Biochemist: A phenylalanine sits in a loop at this site on a heme iron utilization protein from Alphaproteobacteria. What suits the surface around it?

The target: MTIDDREKSSGLIVRRLIRTSCSAALATVDGESSGTPYASMVLTACTLDGSPLMLLSDLARHSRNLGADARASILFGKLGSEALNQTRATVIGRIEQADDELARARFLRRHANARDQMMFADFRLYRMHVESVHFIAGFGRIETLPADDVVLNGPDHSALAAAEQDIVDHMNSDHGDAVHAYAHILADRHGKDWEMIGIDPEGIDLMRFDADARVDFTQPVEDPQSARAELVRLAKAARNQAHN

The starting minibinder: MKKSELKKIVKEMKIEWKEEAEEGKKQLREDKSLSEDDKEDIRAEIRNKHFQFGFFDETYGDVLQE

The two are predicted to dock like this:
């Protein structure tokens, strides 16, 4: 993603990285090893405001670590030969169990293959309370951001959050052609069986069994009516683009 | 759930995923009638089985070694 708004875009860039990530590296404090840093891979999603979500078993080492010391960090970024050429962020805060049905639904839509594991009695949804972020966008752009720059603090989004599942279900059941067009035309993807898995004030997320995509809104949406109107506008935009 | 029951369930599920992934790999090698779409579907299923296996390893690996 290439965002060129220098002041606001650092927080937006980090939030977008969190929204588009499906996994990340989690660092916890291993009290049983005298506070040794312990790193593990976790599946991730986020709340509408961008707070990271994770599905963790109470029996896993990182969960035992968090039970003794809630301090943690999450590295969002891709490993591999291109890792230092890409945007990455260390998100720092405290991780606690979350009792939030809407957040649970968001996680499971992104990670449908984790649904069976969520039914095991030892699995819990966890959420990070973000305290700060160290952000690297490449080529010398390096910033430490307060949580308020990254986690949305603006208008109340509770109505959109409550409507999200209905919007997603409606689009997938009644507007599959539009969802296909969002993926193919607006997000430049291929393949069949794309589904919408989420909507937040800044865009929509799409997924198929082996790929994901995101379409950003040109202007934020804050309630279910404006969200639905924007989905209609995007469908028209995709149709016009394909015709040309 | 008892720890011994958990170990059994985890072990059985991991065996099933491993066997299913190996069956898919065998199909890719041996079935000359597969279209490219069929091959892509099989590769996706193999990735999913490896994902499930790895998720259980990450989650339960320490407990299972106790």
């Amino acid at each position: 993603m290439t965002i060129d708004d220098r002041e606001k875009s650092s927080g937006l860039i980090v939030r977008r990285l969190i929204r588009t990530s499906c996994s990340a590296a989690l660092a916890t404090v291993d009290g049983e090893s005298s506070g040794t840093p312990y790193a593990s891979m976790v599946l991730t999603a986020c709340t509408l405001d961008g707070s990271p979500l994770m599905l963790l078993s109470d029996l896993a080492r990182h969960s035992r670590n968090l039970g003794a010391d809630a301090r943690a960090s999450i590295l969002f970024g891709k490993l591999g030969s291109e890792a230092l050429n890409q945007t990455r962020a260390t998100v720092i805060g405290r991780i606690e169990q979350a009792d939030d049905e809407l957040a649970r639904a968001r996680f499971l839509r992104r990670h449908a293959n984790a649904r069976d594991q969520m039914m095991f009695a030892d699995f819990r949804l966890y959420r990070m309370h973000v305290e700060s972020v160290h952000f690297i966008a490449g080529f010398g752009r390096i910033e430490t951001l307060p949580a308020d720059d990254v986690v949305l603090n603006g208008p109340d989004h509770s109505a959109l959050a409550a409507a999200e599942q209905d919007i997603v279900d409606h689009m997938n059941s009644d507007h599959g052609d539009a969802v296909h067009a969002y993926a193919h035309i607006l997000a430049d993807r291929h393949g069949k069986d794309w589904e919408m898995i989420g909507i937040d004030p800044e865009g929509i997320d799409l997924m198929r069994f082996d790929a994901d995509a995101r379409v950003d809104f040109t202007q934020p949406v804050e309630d279910p009516q404006s969200a639905r109107a924007e989905l209609v506008r995007l469908a028209k935009a995709a149709r016009n683009q394909a015709h040309n | 759930m008892k720890k011994s029951e958990l170990k059994k369930i985890v072990k059985e599920m991991k065996i099933e995923w491993k066997e299913e992934a190996e069956e898919g790999k065998k199909q890719l090698r041996e079935d000359k009638s597969l279209s490219e779409d069929d091959k892509e579907d099989i590769r996706a299923e193999i990735r999913n089985k490896h994902f499930q296996f790895g998720f259980f390893d990450e989650t339960y690996g320490d407990v299972l070694q106790e």

Structural biologist: We can compare variants. Every structure and binding change here is computed, not measured.

Biochemist: Binder A44, in helix 2, rests against target F209. What is expected of A44I?

Structural biologist: Binding is likely comparable, so the start remains the running best. Isoleucine meets the same F209, apparently adding little.

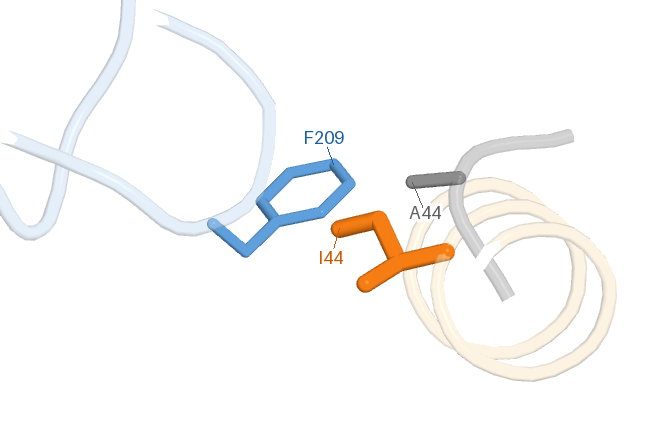
A44I beside target F209, with the old side chain gray, the new one orange and target residues blue. Only one of the repeated predictions is pictured each time, with dashes for its possible hydrogen bonds; only those that persist from model to model count as bonds in the text.

Biochemist: Binder N48 hydrogen-bonds to target loop residue N113. Does N48I undermine the interface?

Structural biologist: No, predicted binding improves, and the substitution stays. I48 lies against N113 and binder F51 gains target A114, perhaps outweighing lost hydrogen bonds, including binder Q52's to target Q117.

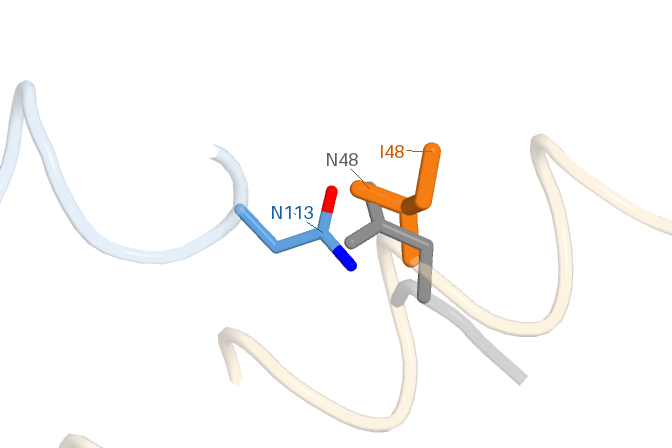
N48I beside target N113.

Biochemist: Binder F56 contacts target Q117 and F120, while Y60 touches target L59 and hydrogen-bonds to D122. Do F56Q and Y60L together strengthen or weaken the complex?

Structural biologist: They greatly weaken it in the prediction, leaving no reliable placement. Losing both rings may remove too much packing.

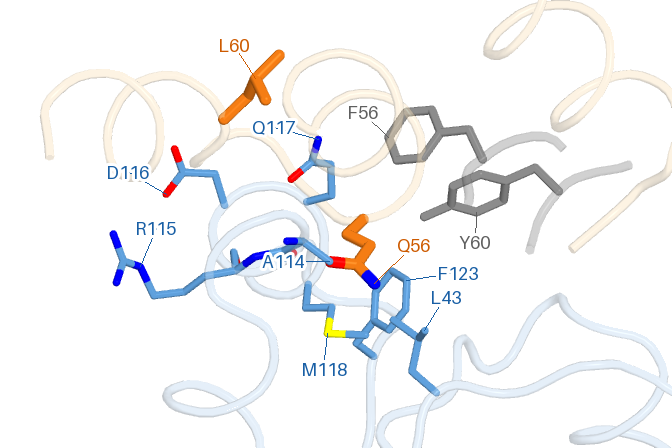
F56Q and Y60L laid onto the earlier design's pose, near target L43, Q117 and F123.

Biochemist: What is expected of Y60L alone, facing target L59 and D122?

Structural biologist: Binding is likely impaired, though less severely. The placement is again uncertain, but leucine cannot supply tyrosine's hydrogen bond, which may matter.

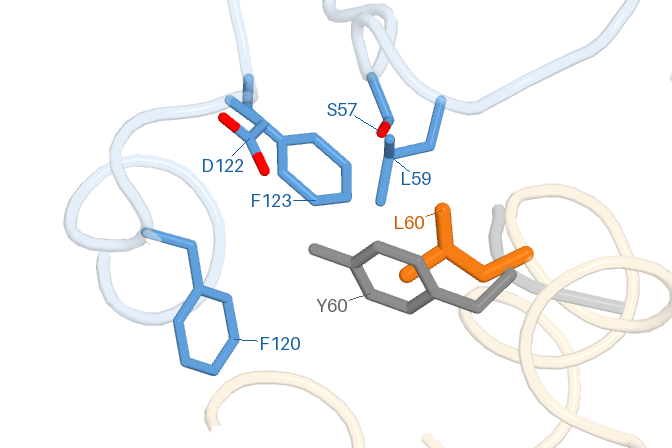
Y60L with target L59, D122 and F123.

Biochemist: Binder Q52 hydrogen-bonds to the backbone of target N113. Does Q52L undermine the running best?

Structural biologist: No, it is predicted to build on it, and is kept. Leucine settles against target A114 and Q117, suggesting this spot suits nonpolar packing. Binder D62 also gains a salt bridge to target R64.

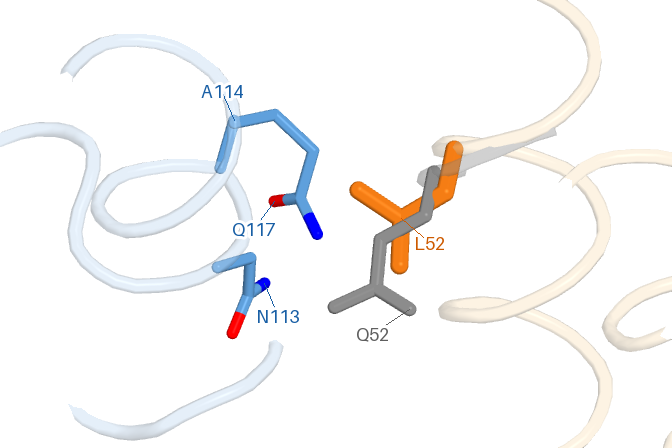
Q52L with target N113, A114 and Q117.

Biochemist: Binder F56 lies against target Q117 and F120, and E58 grazes target S40 and M41. Do F56Y and E58S strengthen or weaken the complex?

Structural biologist: They weaken the modelled complex. Y56 keeps only Q117, S58 has no stable partner, and binder M13 also loses F120. The added hydroxyl may disturb packing there, but neither substitution is isolated.

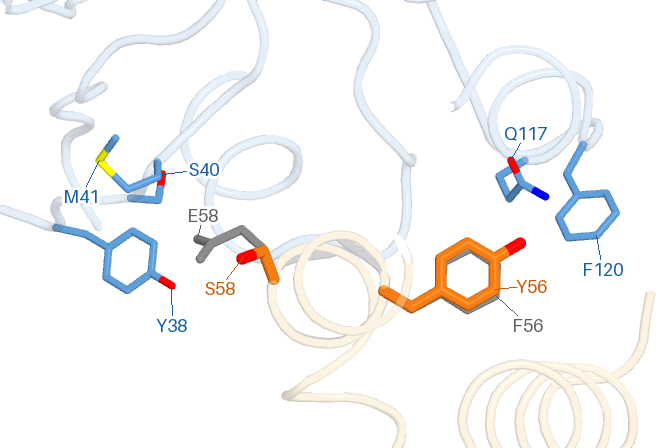
F56Y and E58S with target S40, M41, Q117 and F120.

Biochemist: Binder F51 contacts target L43, N113 and A114, while F55 contacts target L43, A114, M118 and F123. What is the forecast for F51I with F55I?

Structural biologist: Likely impaired binding. I51 has no lasting contact and I55 retains only L43. The shorter, branched side chains probably cannot span this largely nonpolar patch.

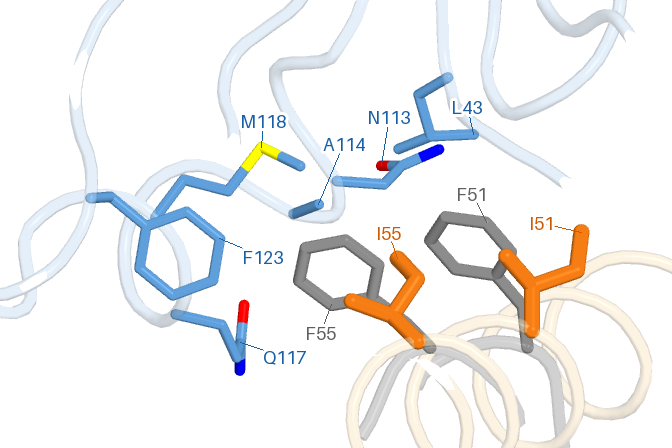
F51I and F55I with target L43, A114, M118 and F123.

Biochemist: Binder D62 forms salt bridges with R61 and R64 on a target helix. Does D62K undermine the running best?

Structural biologist: Yes, predicted binding falls. Lysine puts a positive charge near R61, presumably replacing attraction with repulsion.

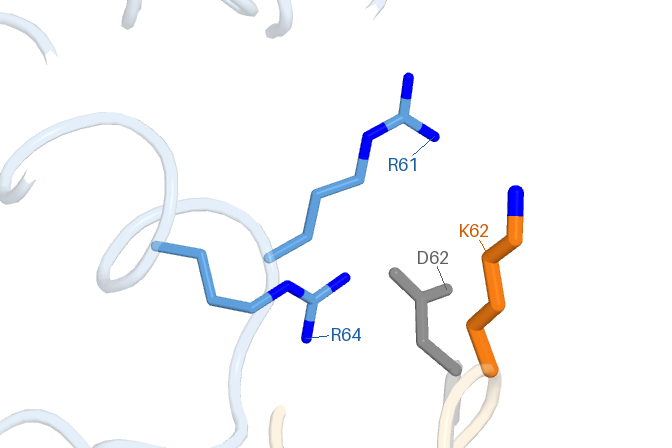
D62K with target R61 and R64.

Biochemist: Binder W17, in helix 1, touches target Q117, and F55 covers that nonpolar patch. Do W17F and F55N strengthen or weaken the complex?

Structural biologist: Neither, by prediction, so they are not kept. F17 only brushes Q117, while N55 hydrogen-bonds to it and binder D41 gains a salt bridge to target R208. These may offset the lost packing.

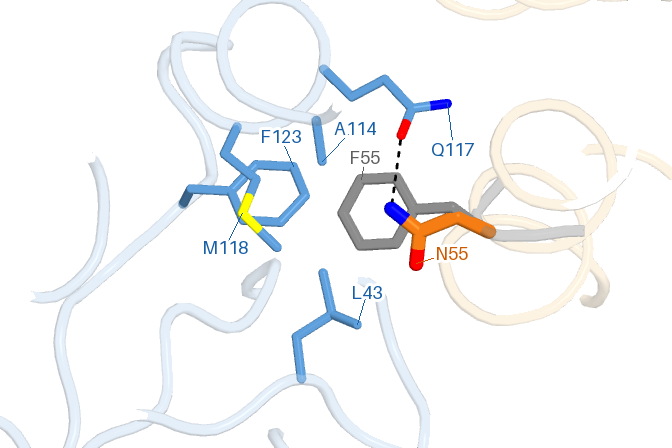
F55N with target L43, Q117, M118 and F123.

Biochemist: What is expected of F51M, where the ring meets target L43, N113 and A114?

Structural biologist: Likely improved binding, making this the running best. Methionine only skims N113, so its own contacts don't explain the gain. Small shifts may help, as binder M13 reaches target Q117, D41 pairs with target R208, and A44 meets target D210.

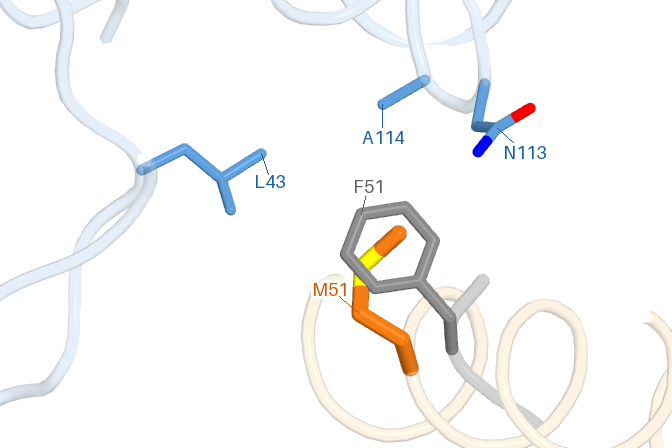
F51M with target L43, N113 and A114.

Biochemist: Back at binder Y60, against target L59 and D122, does Y60Q undermine the interface?

Structural biologist: Yes, severely in the prediction, with no dependable placement. Since leucine also falls short, the position may need tyrosine's combination of ring and hydroxyl.

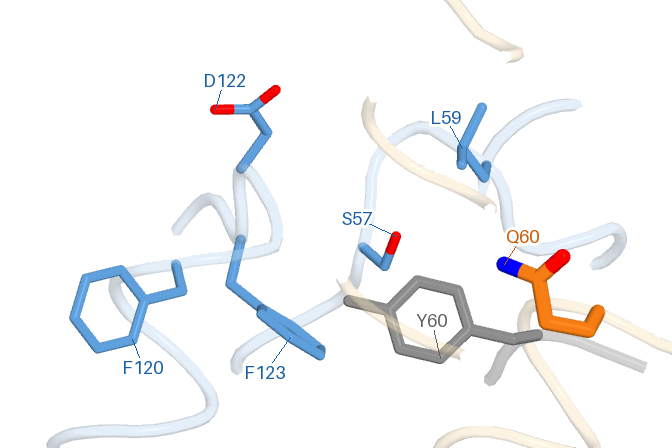
Y60Q with target L59, D122 and F123.

Biochemist: Binder D41 pairs with target R208 and touches F209, while T59 grazes target S57, L59, A60 and F123. Do D41W and T59Q strengthen or weaken the complex?

Structural biologist: They strengthen the modelled complex, and both carry forward. W41 rests on F209, and binder E40 takes over the R208 salt bridge. Q59 presses against F123 and hydrogen-bonds to target H62 and the S57 backbone, while its own backbone bonds to that of A60. That network plausibly helps, though either substitution could contribute.

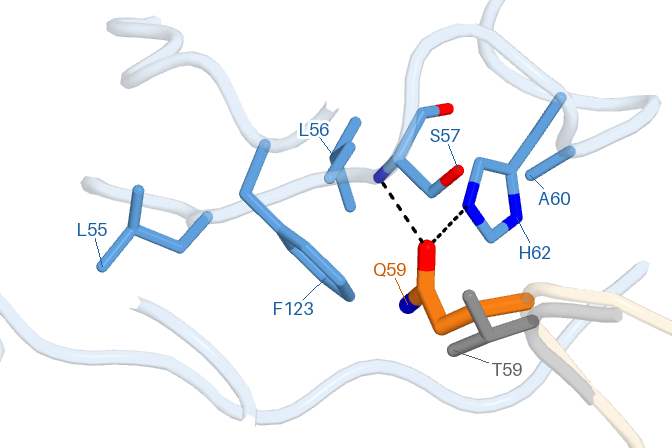
T59Q with target S57, A60, H62 and F123.

Biochemist: What is expected of F56V, replacing the ring against target Q117 and F120?

Structural biologist: Likely comparable binding, so F56 stays. Valine scarcely reaches Q117, but binder F55 picks up Q117 and binder Y60 picks up F120, perhaps compensating.

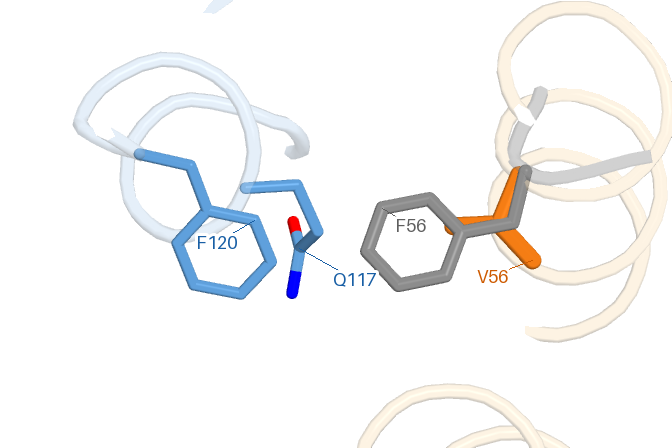
F56V with target Q117 and F120.

Biochemist: Binder E40 pairs with target R208, and I48 contacts target N113 and D210. Do E40I and I48A undermine the running best?

Structural biologist: Yes, computed binding declines. I40 finds target F209 but gives up the salt bridge, A48 hardly reaches N113, and binder R47 loses its bridge to D210. Any of these losses could be responsible.

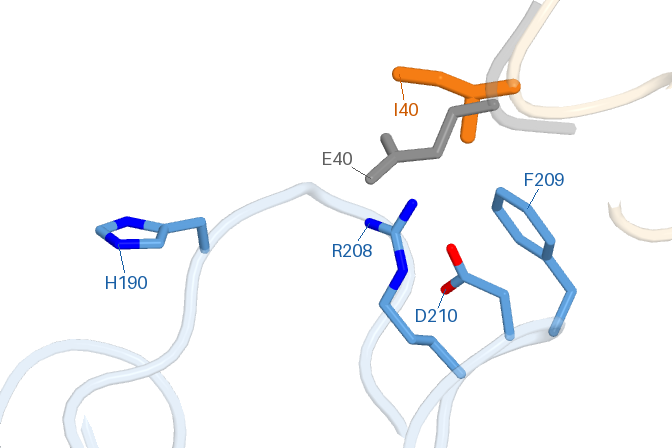
E40I with target H190, R208, F209 and D210.

Biochemist: Does F56K, again facing target Q117 and F120, strengthen or weaken the complex?

Structural biologist: It is predicted to weaken it sharply, and no trustworthy placement emerges. Valine is tolerated, so charge beside F120 seems a likelier problem than losing the ring.

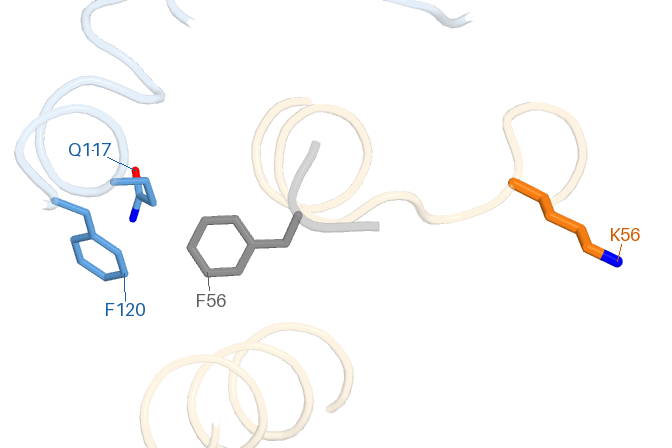
F56K laid onto the earlier design's pose, with target Q117 and F120.

Biochemist: Binder M51 brushes target L43, N113 and A114, while F55 contacts target L43, M118 and F123. What is the forecast for M51F with F55L?

Structural biologist: Likely impaired binding. F51 sits against L43 and A114, but L55 keeps only M118. Reduced coverage may hurt, although phenylalanine at 51 also trails methionine in the earlier comparison.

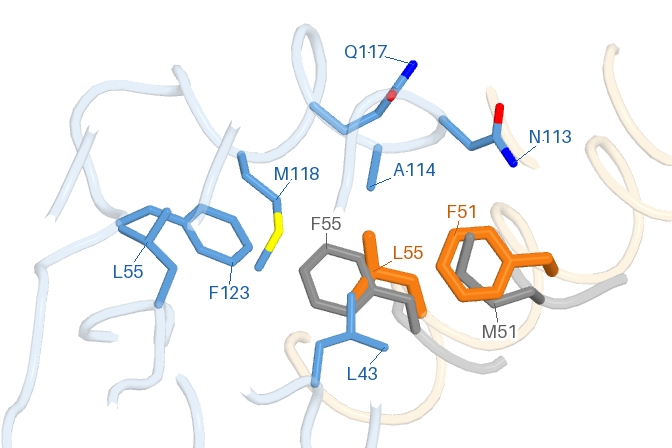
M51F and F55L with target L43, A114, M118 and F123.

Biochemist: Binder M13, in helix 1, touches target F120, and V63, in helix 2, touches target L59. Do M13L and V63L undermine the running best?

Structural biologist: No, they are predicted to build on it, and both stay. Each leucine only grazes the same partner, so the contacts leave the improvement unexplained.

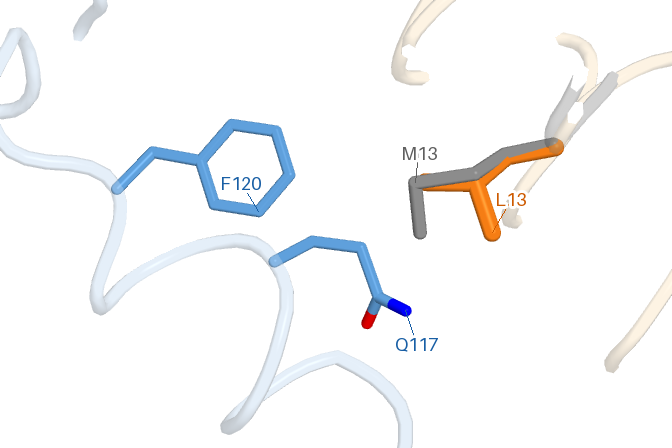
M13L with target Q117 and F120.

Biochemist: Binder Q59 hydrogen-bonds with target S57, A60 and H62. Does Q59L strengthen or weaken the complex?

Structural biologist: It greatly weakens the predicted complex. Leucine contacts target S57 and F123 and keeps the backbone bond to A60, but the side-chain hydrogen bonds vanish. Packing apparently cannot replace them.

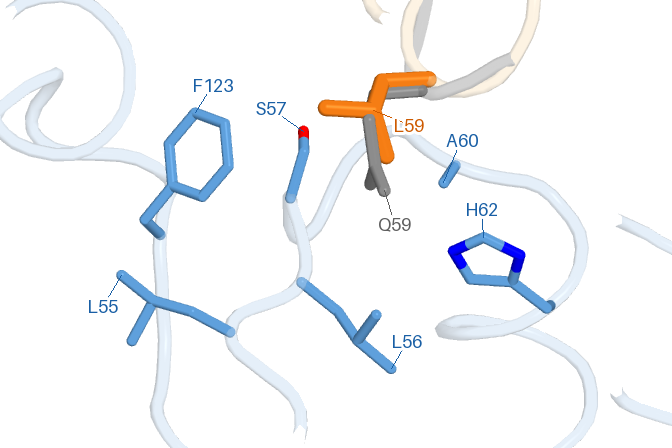
Q59L with target S57, A60, H62 and F123.

Biochemist: Which design comes out best overall?

Structural biologist: The one carrying M13L, D41W, N48I, F51M, Q52L, T59Q and V63L. Its predicted binding is far better than the start's, with a confidently modelled interface.

Its sequence: MKKSELKKIVKELKIEWKEEAEEGKKQLREDKSLSEDDKEWIRAEIRIKHMLFGFFDEQYGDLLQE

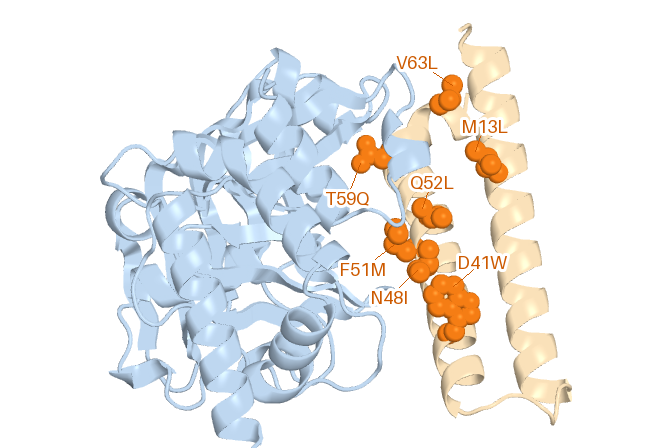
The final complex, with the target pale blue, the binder pale orange and side chains that differ from the start as orange spheres.

Biochemist: So what does this target want from a binder?

Structural biologist: The predictions favor an interface carried mainly by helix 2, with specific polar partners. These are glutamine at 59 for target S57 and H62, tyrosine at 60 for target L59 and D122, and aspartate at 62 for target R61 and R64. Binder E40 and R47 match the charges of target R208 and D210.

Between these groups, the predictions favor nonpolar side chains, with isoleucine at 48, methionine at 51 and leucine at 52. Phenylalanine suits 55 and 56, though valine at 56 keeps pace, as does asparagine at 55 alongside W17F. Tryptophan at 41 and leucines at 13 and 63 have support only from paired substitutions.

They disfavor lysine at 56 or 62, leucine at 59, leucine or glutamine at 60, and isoleucines together at 51 and 55.